Substitutions in a minibinder against a PemK-like protein

The target is a PemK-like protein from a Vulcanimicrobiota bacterium: MTPGSIVVVDWRDALPESGEPSKQRPAVVVGRGDLFHGDFGYLLVVPLTGDAAMCIAEASVEVPPTRENYCSKRCYALSWNVQSVPKRRVRATEARVTAAELKAIRDQIARLVER

The starting design is a 78-residue minibinder: GIKEQLKNMLRILKEDPENFHENALSLRQELLEEGRAQGPEAEKEMRKYLDELHEILLKNEEDIEKFFEEAEKLVEKI

Predicted complex (target, then binder):
């Protein structure tokens, strides 16, 4: 799993008392490959959603469907919701975002944490 | 077999439309891994059909009913 890979993440229920089942959702790997590899047990990802209502200007990237990303419709990478996830919750896929999309996502994350 | 596996995939996708994209990605990967466990020829054959299903999806421009109509015809011919 490399930067730009789309993975399926088994998201832990954020509200355990809710009783909601775990939901598998796609995400884009964005963490540096030189830091998030080998025996390190976590990845840094952003969720990928079809729900445009989740977008924030300058903190989300549009991902139109391509043969390489296997999206069924226009999706959005939610840069504002960057997260670390344990690798045991992650299933690799063959899907990828473009290099330009990965760069746009990473640039948004960098700006979100800059002065 | 492949025909039964793909019929089951289409059933899951049809029965859970709110999670179509997530299920399609996850099920594609599961079926490829199962094919790989049986050998490279089984994986190659499964990949062929999964790629054809994805082409049907892209061709139909989010018309999910048309996708299922064409996808089910493809799987029945296996």
């Amino acid at each position: 799993m490399t930067p730009g890979s789309i993975v399926v993440v088994d998201w832990r229920d954020a509200l355990p008392e809710s009783g909601e089942p775990s939901k598998q959702r796609p995400a884009v790997v964005v963490g540096r490959g030189d830091l998030f590899h080998g025996d390190f047990g976590y990845l840094l990802v952003v969720p990928l959603t079809g729900d445009a209502a989740m977008c924030i200007a300058e903190a989300s990237v549009e991902v139109p469907p391509t043969r390489e990303n296997y999206c069924s419709k226009r999706c959005y990478a939610l840069s504002w919701n960057v997260q670390s996830v344990p690798k045991r919750r992650v299933r690799a896929t063959e899907a990828r975002v473009t290099a330009a999309e990965l760069k746009a996502i990473r640039d948004q994350i960098a700006r979100l944490v800059e002065r | 077999g492949i025909k039964e596996q793909l019929k089951n995939m289409l059933r899951i996708l049809k029965e859970d439309p709110e999670n179509f994209h997530e299920n399609a990605l996850s099920l594609r990967q599961e079926l490829l891994e199962e094919g790989r466990a049986q050998g490279p020829e089984a994986e190659k054959e499964m990949r062929k059909y999964l790629d054809e299903l994805h082409e049907i999806l892209l061709k139909n421009e989010e018309d999910i009913e048309k996708f299922f109509e064409e996808a089910e015809k493809l799987v029945e011919k296996i």

The site spans strands and loops of the target. Its strands present nonpolar I6, V8 and P26 along with Q24 and T49, while its loops present Y70, S72 and the charged R67, R91 and E94. The binder meets this surface mainly with helices 2 and 3. All structures and outcomes here are computed, and none has been checked by experiment. Each trial alters the working design, the best binder so far, and is compared with it.

Trial 1 makes the substitution R47->F in helix 3, where the arginine forms a salt bridge with target E94. Predicted affinity falls, and R47 stays. The phenylalanine cannot be placed reliably, but it has no charge to offer E94, so the lost pairing is the likely cost.

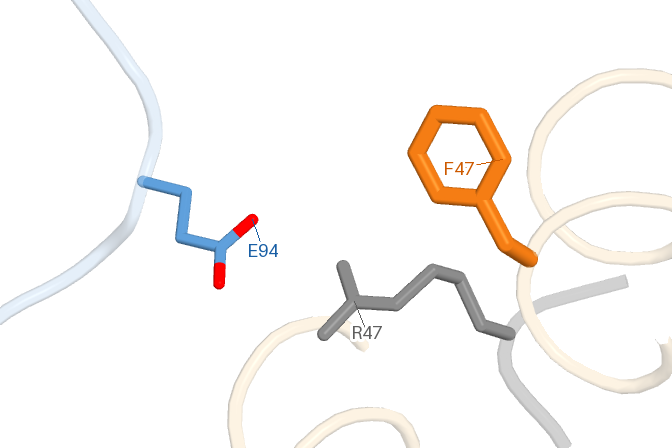
Binder R47->F beside target E94, with the old side chain in gray, the new one in orange and the target in blue. In every panel, a dashed line is a polar contact in that particular model; a bond that most other predictions lack is treated as absent in the text.

Trial 2, E55->D, shortens a helix 3 glutamate that pairs with target R67. Predicted affinity is about the same, so E55 remains. Aspartate keeps the salt bridge, and the contacts gained and lost along helix 2 appear to balance.

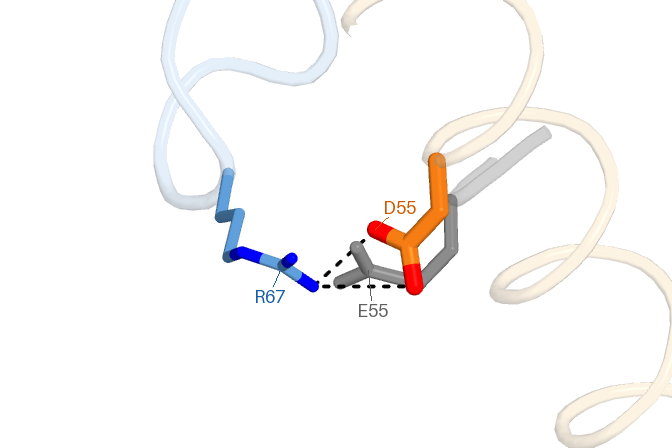
Binder E55->D beside target R67.

Trial 3 combines S26->V and L57->A. In helix 2, S26 touches target V8 and hydrogen-bonds to target Q24 and R91, while in helix 3, L57 rests on target S72. Predicted affinity rises sharply, and both substitutions enter the working design. V26 gives up the hydrogen bonds and lies against V8 and Q24, and A57 still reaches S72. Binder H21 shifts toward target S72 and K73, and binder E22 gains a hydrogen bond to target T49. Valine plausibly suits the nonpolar V8 better than serine does, but neither substitution can be credited alone.

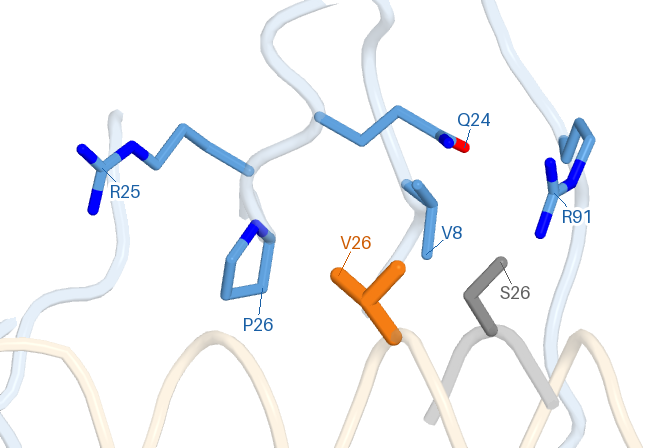
Binder S26->V among target V8, Q24, R25, P26 and R91.

In trial 4, E61->R reverses the charge of a binder loop residue that contacts target P65 and K73 and hydrogen-bonds to the backbone of target R74. The variant underperforms in silico by a wide margin and is dropped. Arginine only grazes target P65 and S72, and the hydrogen bond is gone. A positive side chain is probably unwelcome beside the target's K73 and R74.

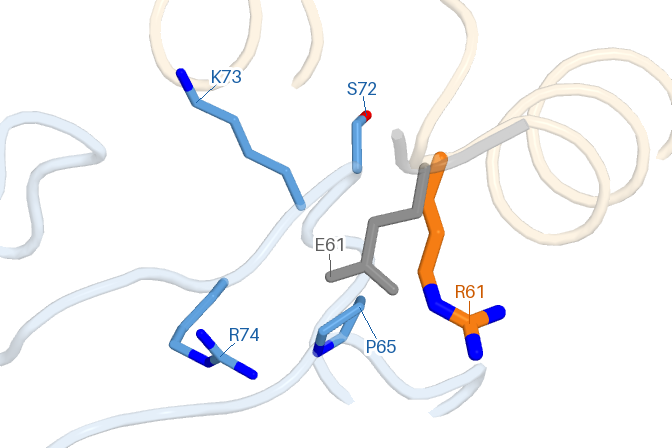
Binder E61->R near target P65, S72, K73 and R74.

Trial 5 introduces L25->F in helix 2, where the leucine now touches target I6 and P26. Predicted affinity rises, and F25 is carried forward. The ring keeps those contacts and adds target V8, Y70, T93 and A95. It seems to fill a largely nonpolar patch that leucine only partly covers.

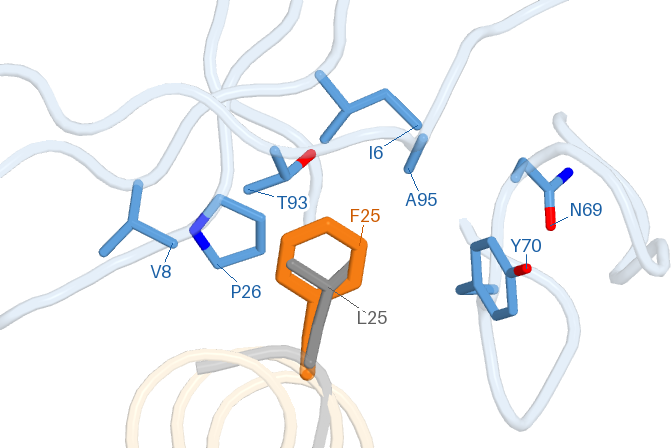
Binder L25->F among target I6, V8, P26, N69, Y70, T93 and A95.

Trial 6 tests R28->W, replacing a helix 2 arginine that lies against target Y70 and forms a salt bridge with target E94. This design underperforms in silico, so R28 is retained. Tryptophan makes only glancing contact with target Y70 and S72, and binder F20 loses its contact with S72. Despite some new contacts elsewhere, the rigid ring apparently cannot replace a flexible side chain that supplies both packing and charge.

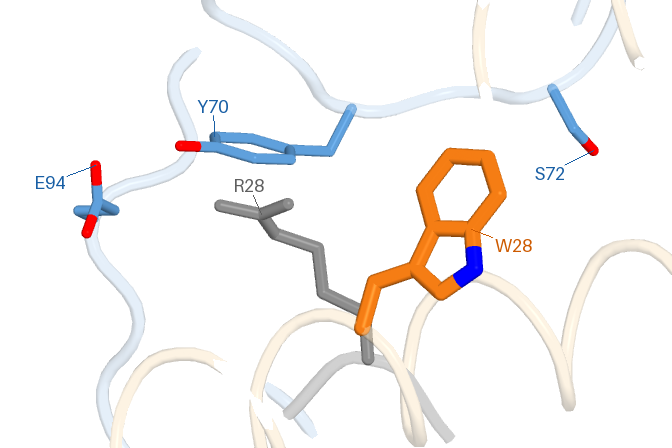
Binder R28->W near target Y70, S72 and E94.

Trial 7, H21->W, enlarges a helix 2 residue in contact with target P26, T49, C71, K73 and C75. Predicted affinity falls, and the substitution is discarded. Tryptophan reaches target L48 and G50, but neighboring binder E22 loses its hydrogen bonds to T49 and the G50 backbone. The added bulk may push that glutamate out of place.

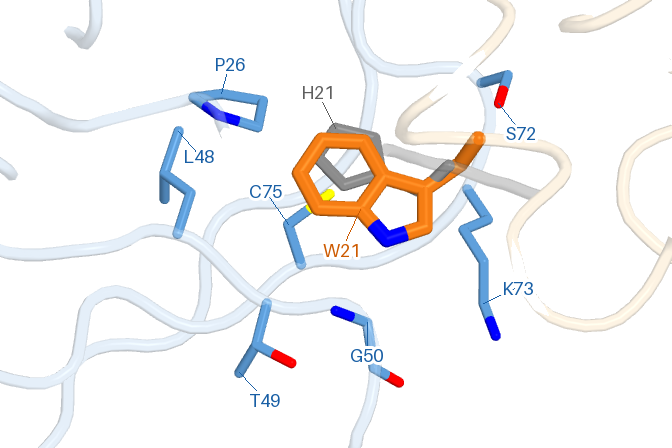
Binder H21->W among target P26, L48, T49, G50, K73 and C75.

In trial 8, L58->V trims a helix 3 leucine that sits against target P65 and T66. The result is a fall in predicted affinity, and L58 stays. Valine reaches only P65, while binder E61 loses contact with that proline and binder R28 loses its bridge to target E94. Leucine's length probably helps seat the helix against this target loop, and valine is also generally less favorable in helices.

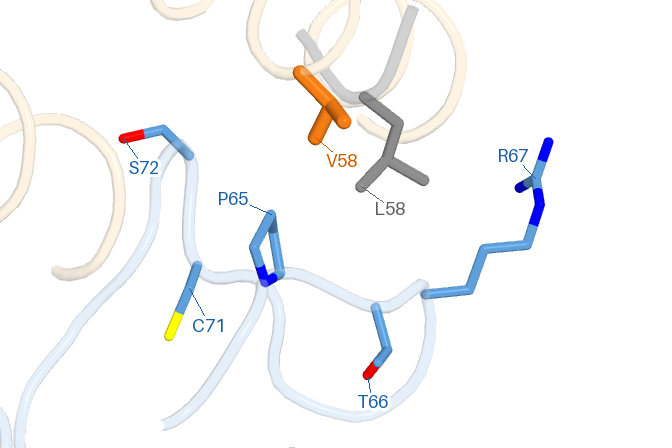
Binder L58->V near target P65, T66, R67, C71 and S72.

Trial 9 pairs R47->K with E55->N, at positions that form salt bridges with target E94 and R67, respectively. The pair underperforms in silico, and neither is kept. Both bridges disappear, leaving K47 just brushing target Y70 and E94, and N55 scarcely reaching R67. The loss at position 47 would agree with trial 1, though this trial does not separate the two effects.

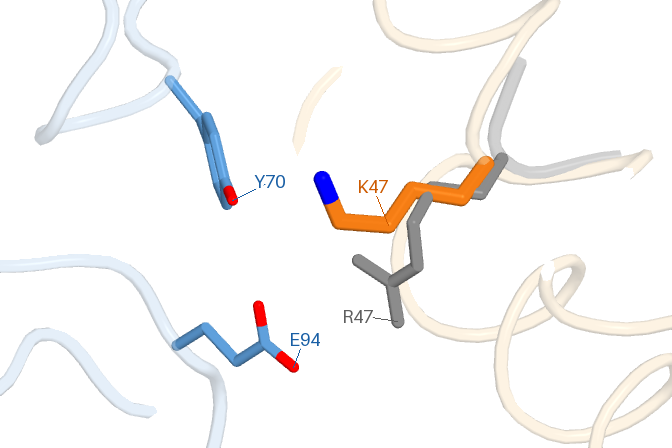
Binder R47->K near target Y70 and E94.

Trial 10 makes E30->D in helix 2, where the glutamate now hydrogen-bonds to target Q24. The variant outperforms the working design in silico and replaces it. Aspartate trades the hydrogen bond for a salt bridge with target R91. The charge is unchanged, so the gain likely comes from where the shorter side chain places it.

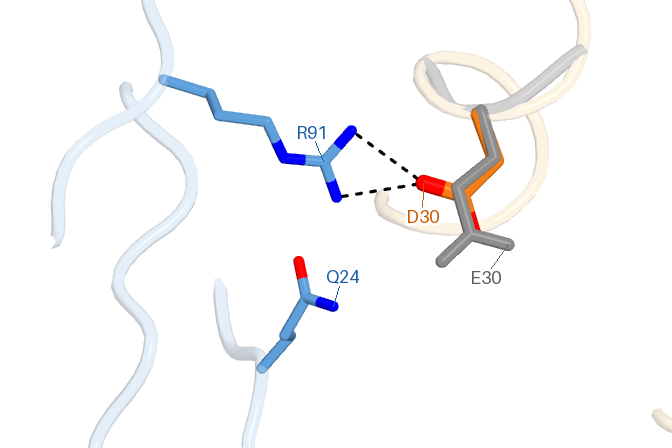
Binder E30->D with target Q24 and R91.

Trial 11, D51->N, neutralizes a helix 3 residue in marginal contact with target Y70. Predicted affinity holds roughly steady, and D51 remains. Asparagine meets Y70 just as faintly, suggesting that this charge matters little to the interface.

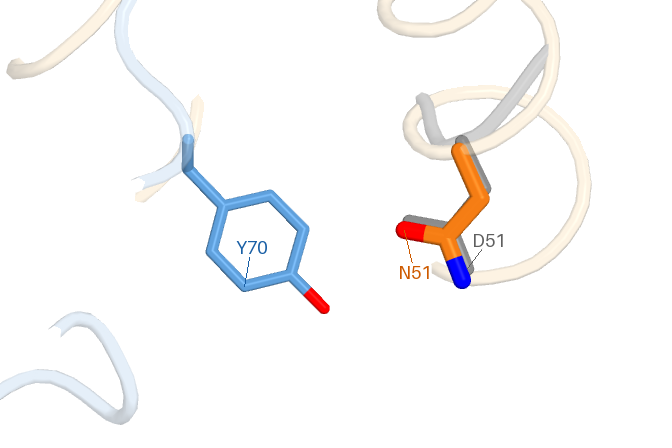
Binder D51->N beside target Y70.

In trial 12, E33->V replaces a helix 2 glutamate that lies along target R91 and pairs with its charge. Predicted affinity falls, so the working design keeps E33. Valine hardly reaches R91, and binder Q29 loses its hydrogen bond to the backbone of target A92. Removal of the salt bridge is a likely cause.

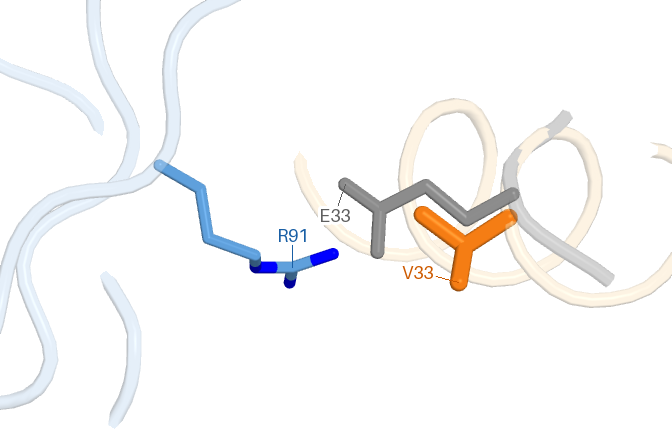
Binder E33->V beside target R91.

Trial 13 tests L32->F at a helix 2 position that only skims target E94. The two designs perform about equally in silico, and L32 stays. Phenylalanine is similarly peripheral. Binder H54 and E55 gain packing against target R67 while binder R28 loses its bridge to E94, so either these changes offset each other or that bridge alone counts for little.

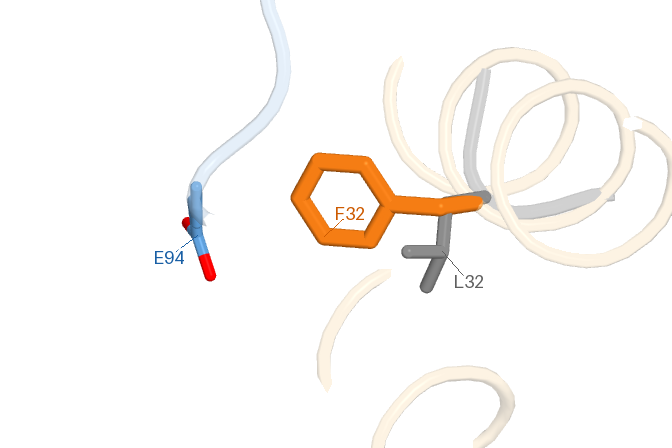
Binder L32->F beside target E94.

Trial 14, E33->D, returns to the glutamate that packs and pairs with target R91. There is little change in predicted affinity, and E33 is retained. Aspartate preserves the salt bridge, although binder Q29 again loses its hydrogen bond to target A92. Since valine and aspartate share that loss, the negative charge appears to be what counts here.

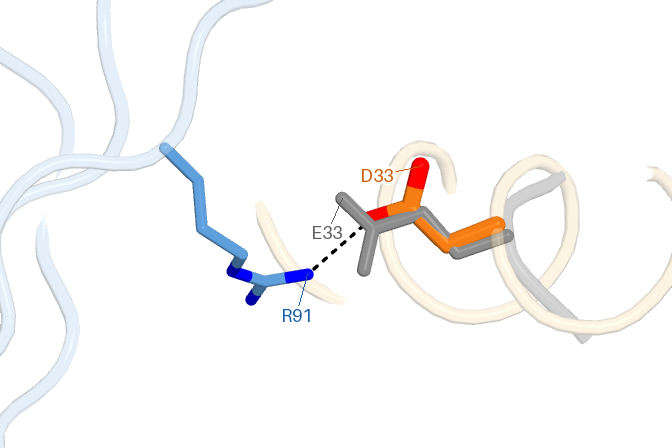
Binder E33->D beside target R91.

Trial 15 makes H21->A, removing a ring that now contacts target P26, T49, G50, C71, K73 and C75. Predicted affinity rises, and A21 joins the working design. Alanine touches only K73, and binder E61 loses contact with that lysine. However, binder F20, E22 and V26 gain packing against target K73, T49 and R25, respectively. Together with the tryptophan result, this suggests that a small residue lets its neighbors settle onto the target, outweighing the histidine's own contacts.

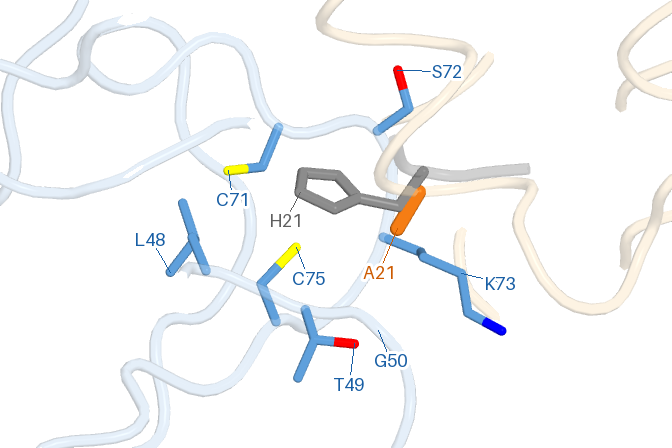
Binder H21->A among target L48, T49, G50, C71, S72, K73 and C75.

In trial 16, E55->K reverses the charge of the residue paired with target R67. Predicted affinity is essentially unchanged, and E55 stays. Lysine finds no lasting partner on the target, while binder H54 gains contact with R67. The salt bridge therefore looks dispensable, which points toward R47->K as the likelier cause of the fall in trial 9.

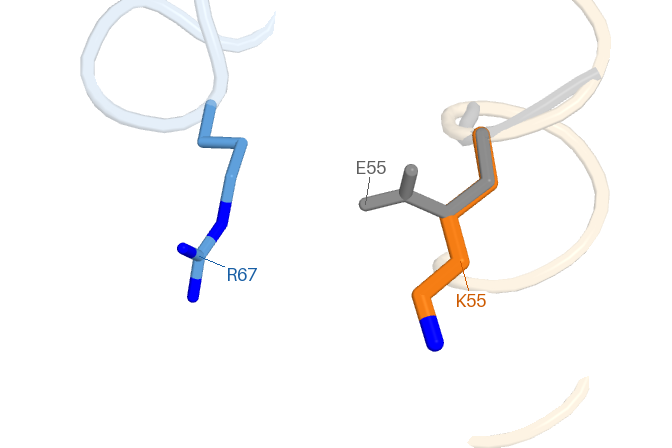
Binder E55->K beside target R67.

Trial 17 combines E22->M and D30->R. Binder E22 touches target P26 and T49 and hydrogen-bonds to T49 and the target G50 backbone, while binder D30 pairs with target R91. The combination underperforms in silico and is set aside. Methionine lies against target P26, L48 and T49 without the hydrogen bonds, and arginine exchanges the salt bridge for a hydrogen bond to target Q24. Binder V26 also loses contact with target V8 and R25, and binder R28 loses its bridge to target E94. Removing either acid could explain the result.

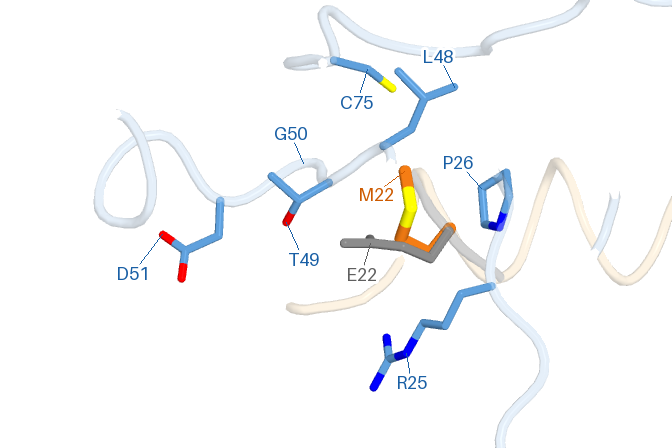
Binder E22->M among target R25, P26, L48, T49 and G50.

The best design overall carries H21->A, L25->F, S26->V, E30->D and L57->A. It far outperforms the starting design in silico, and its interface is predicted with confidence.

Its sequence is: GIKEQLKNMLRILKEDPENFAENAFVLRQDLLEEGRAQGPEAEKEMRKYLDELHEIALKNEEDIEKFFEEAEKLVEKI

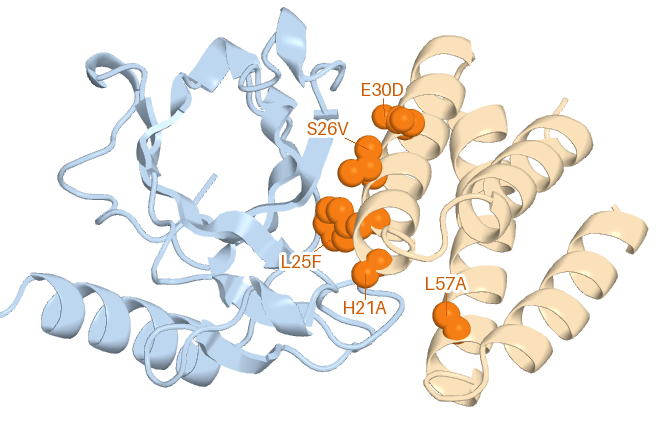
The final complex, with the target in pale blue, the binder in pale orange and the side chains that differ from the start as orange spheres.

The predictions favor a binder whose helix 2 presents a nonpolar center. Phenylalanine at position 25 covers the patch around target I6, V8, P26 and Y70, and a small residue at 21 appears to leave room for binder E22 to hydrogen-bond to target T49 and G50. Valine at 26 and alanine at 57 are favored as a pair, and leucine is preferred to valine at 58, against the target's P65 loop.

Around this center, the predictions favor complementary charges: aspartate at 30 and either acid at 33 facing target R91, arginines at 28 and 47 toward target Y70 and E94, and glutamate at 61 beside target R74. Binder positions 32, 51 and 55 tolerate the single substitutions tried. The changes to avoid, as judged by predicted affinity, are tryptophan at 21 or 28, nonpolar replacements at 33 or 47, removal of the acids at 22 and 30 together, and especially arginine at 61.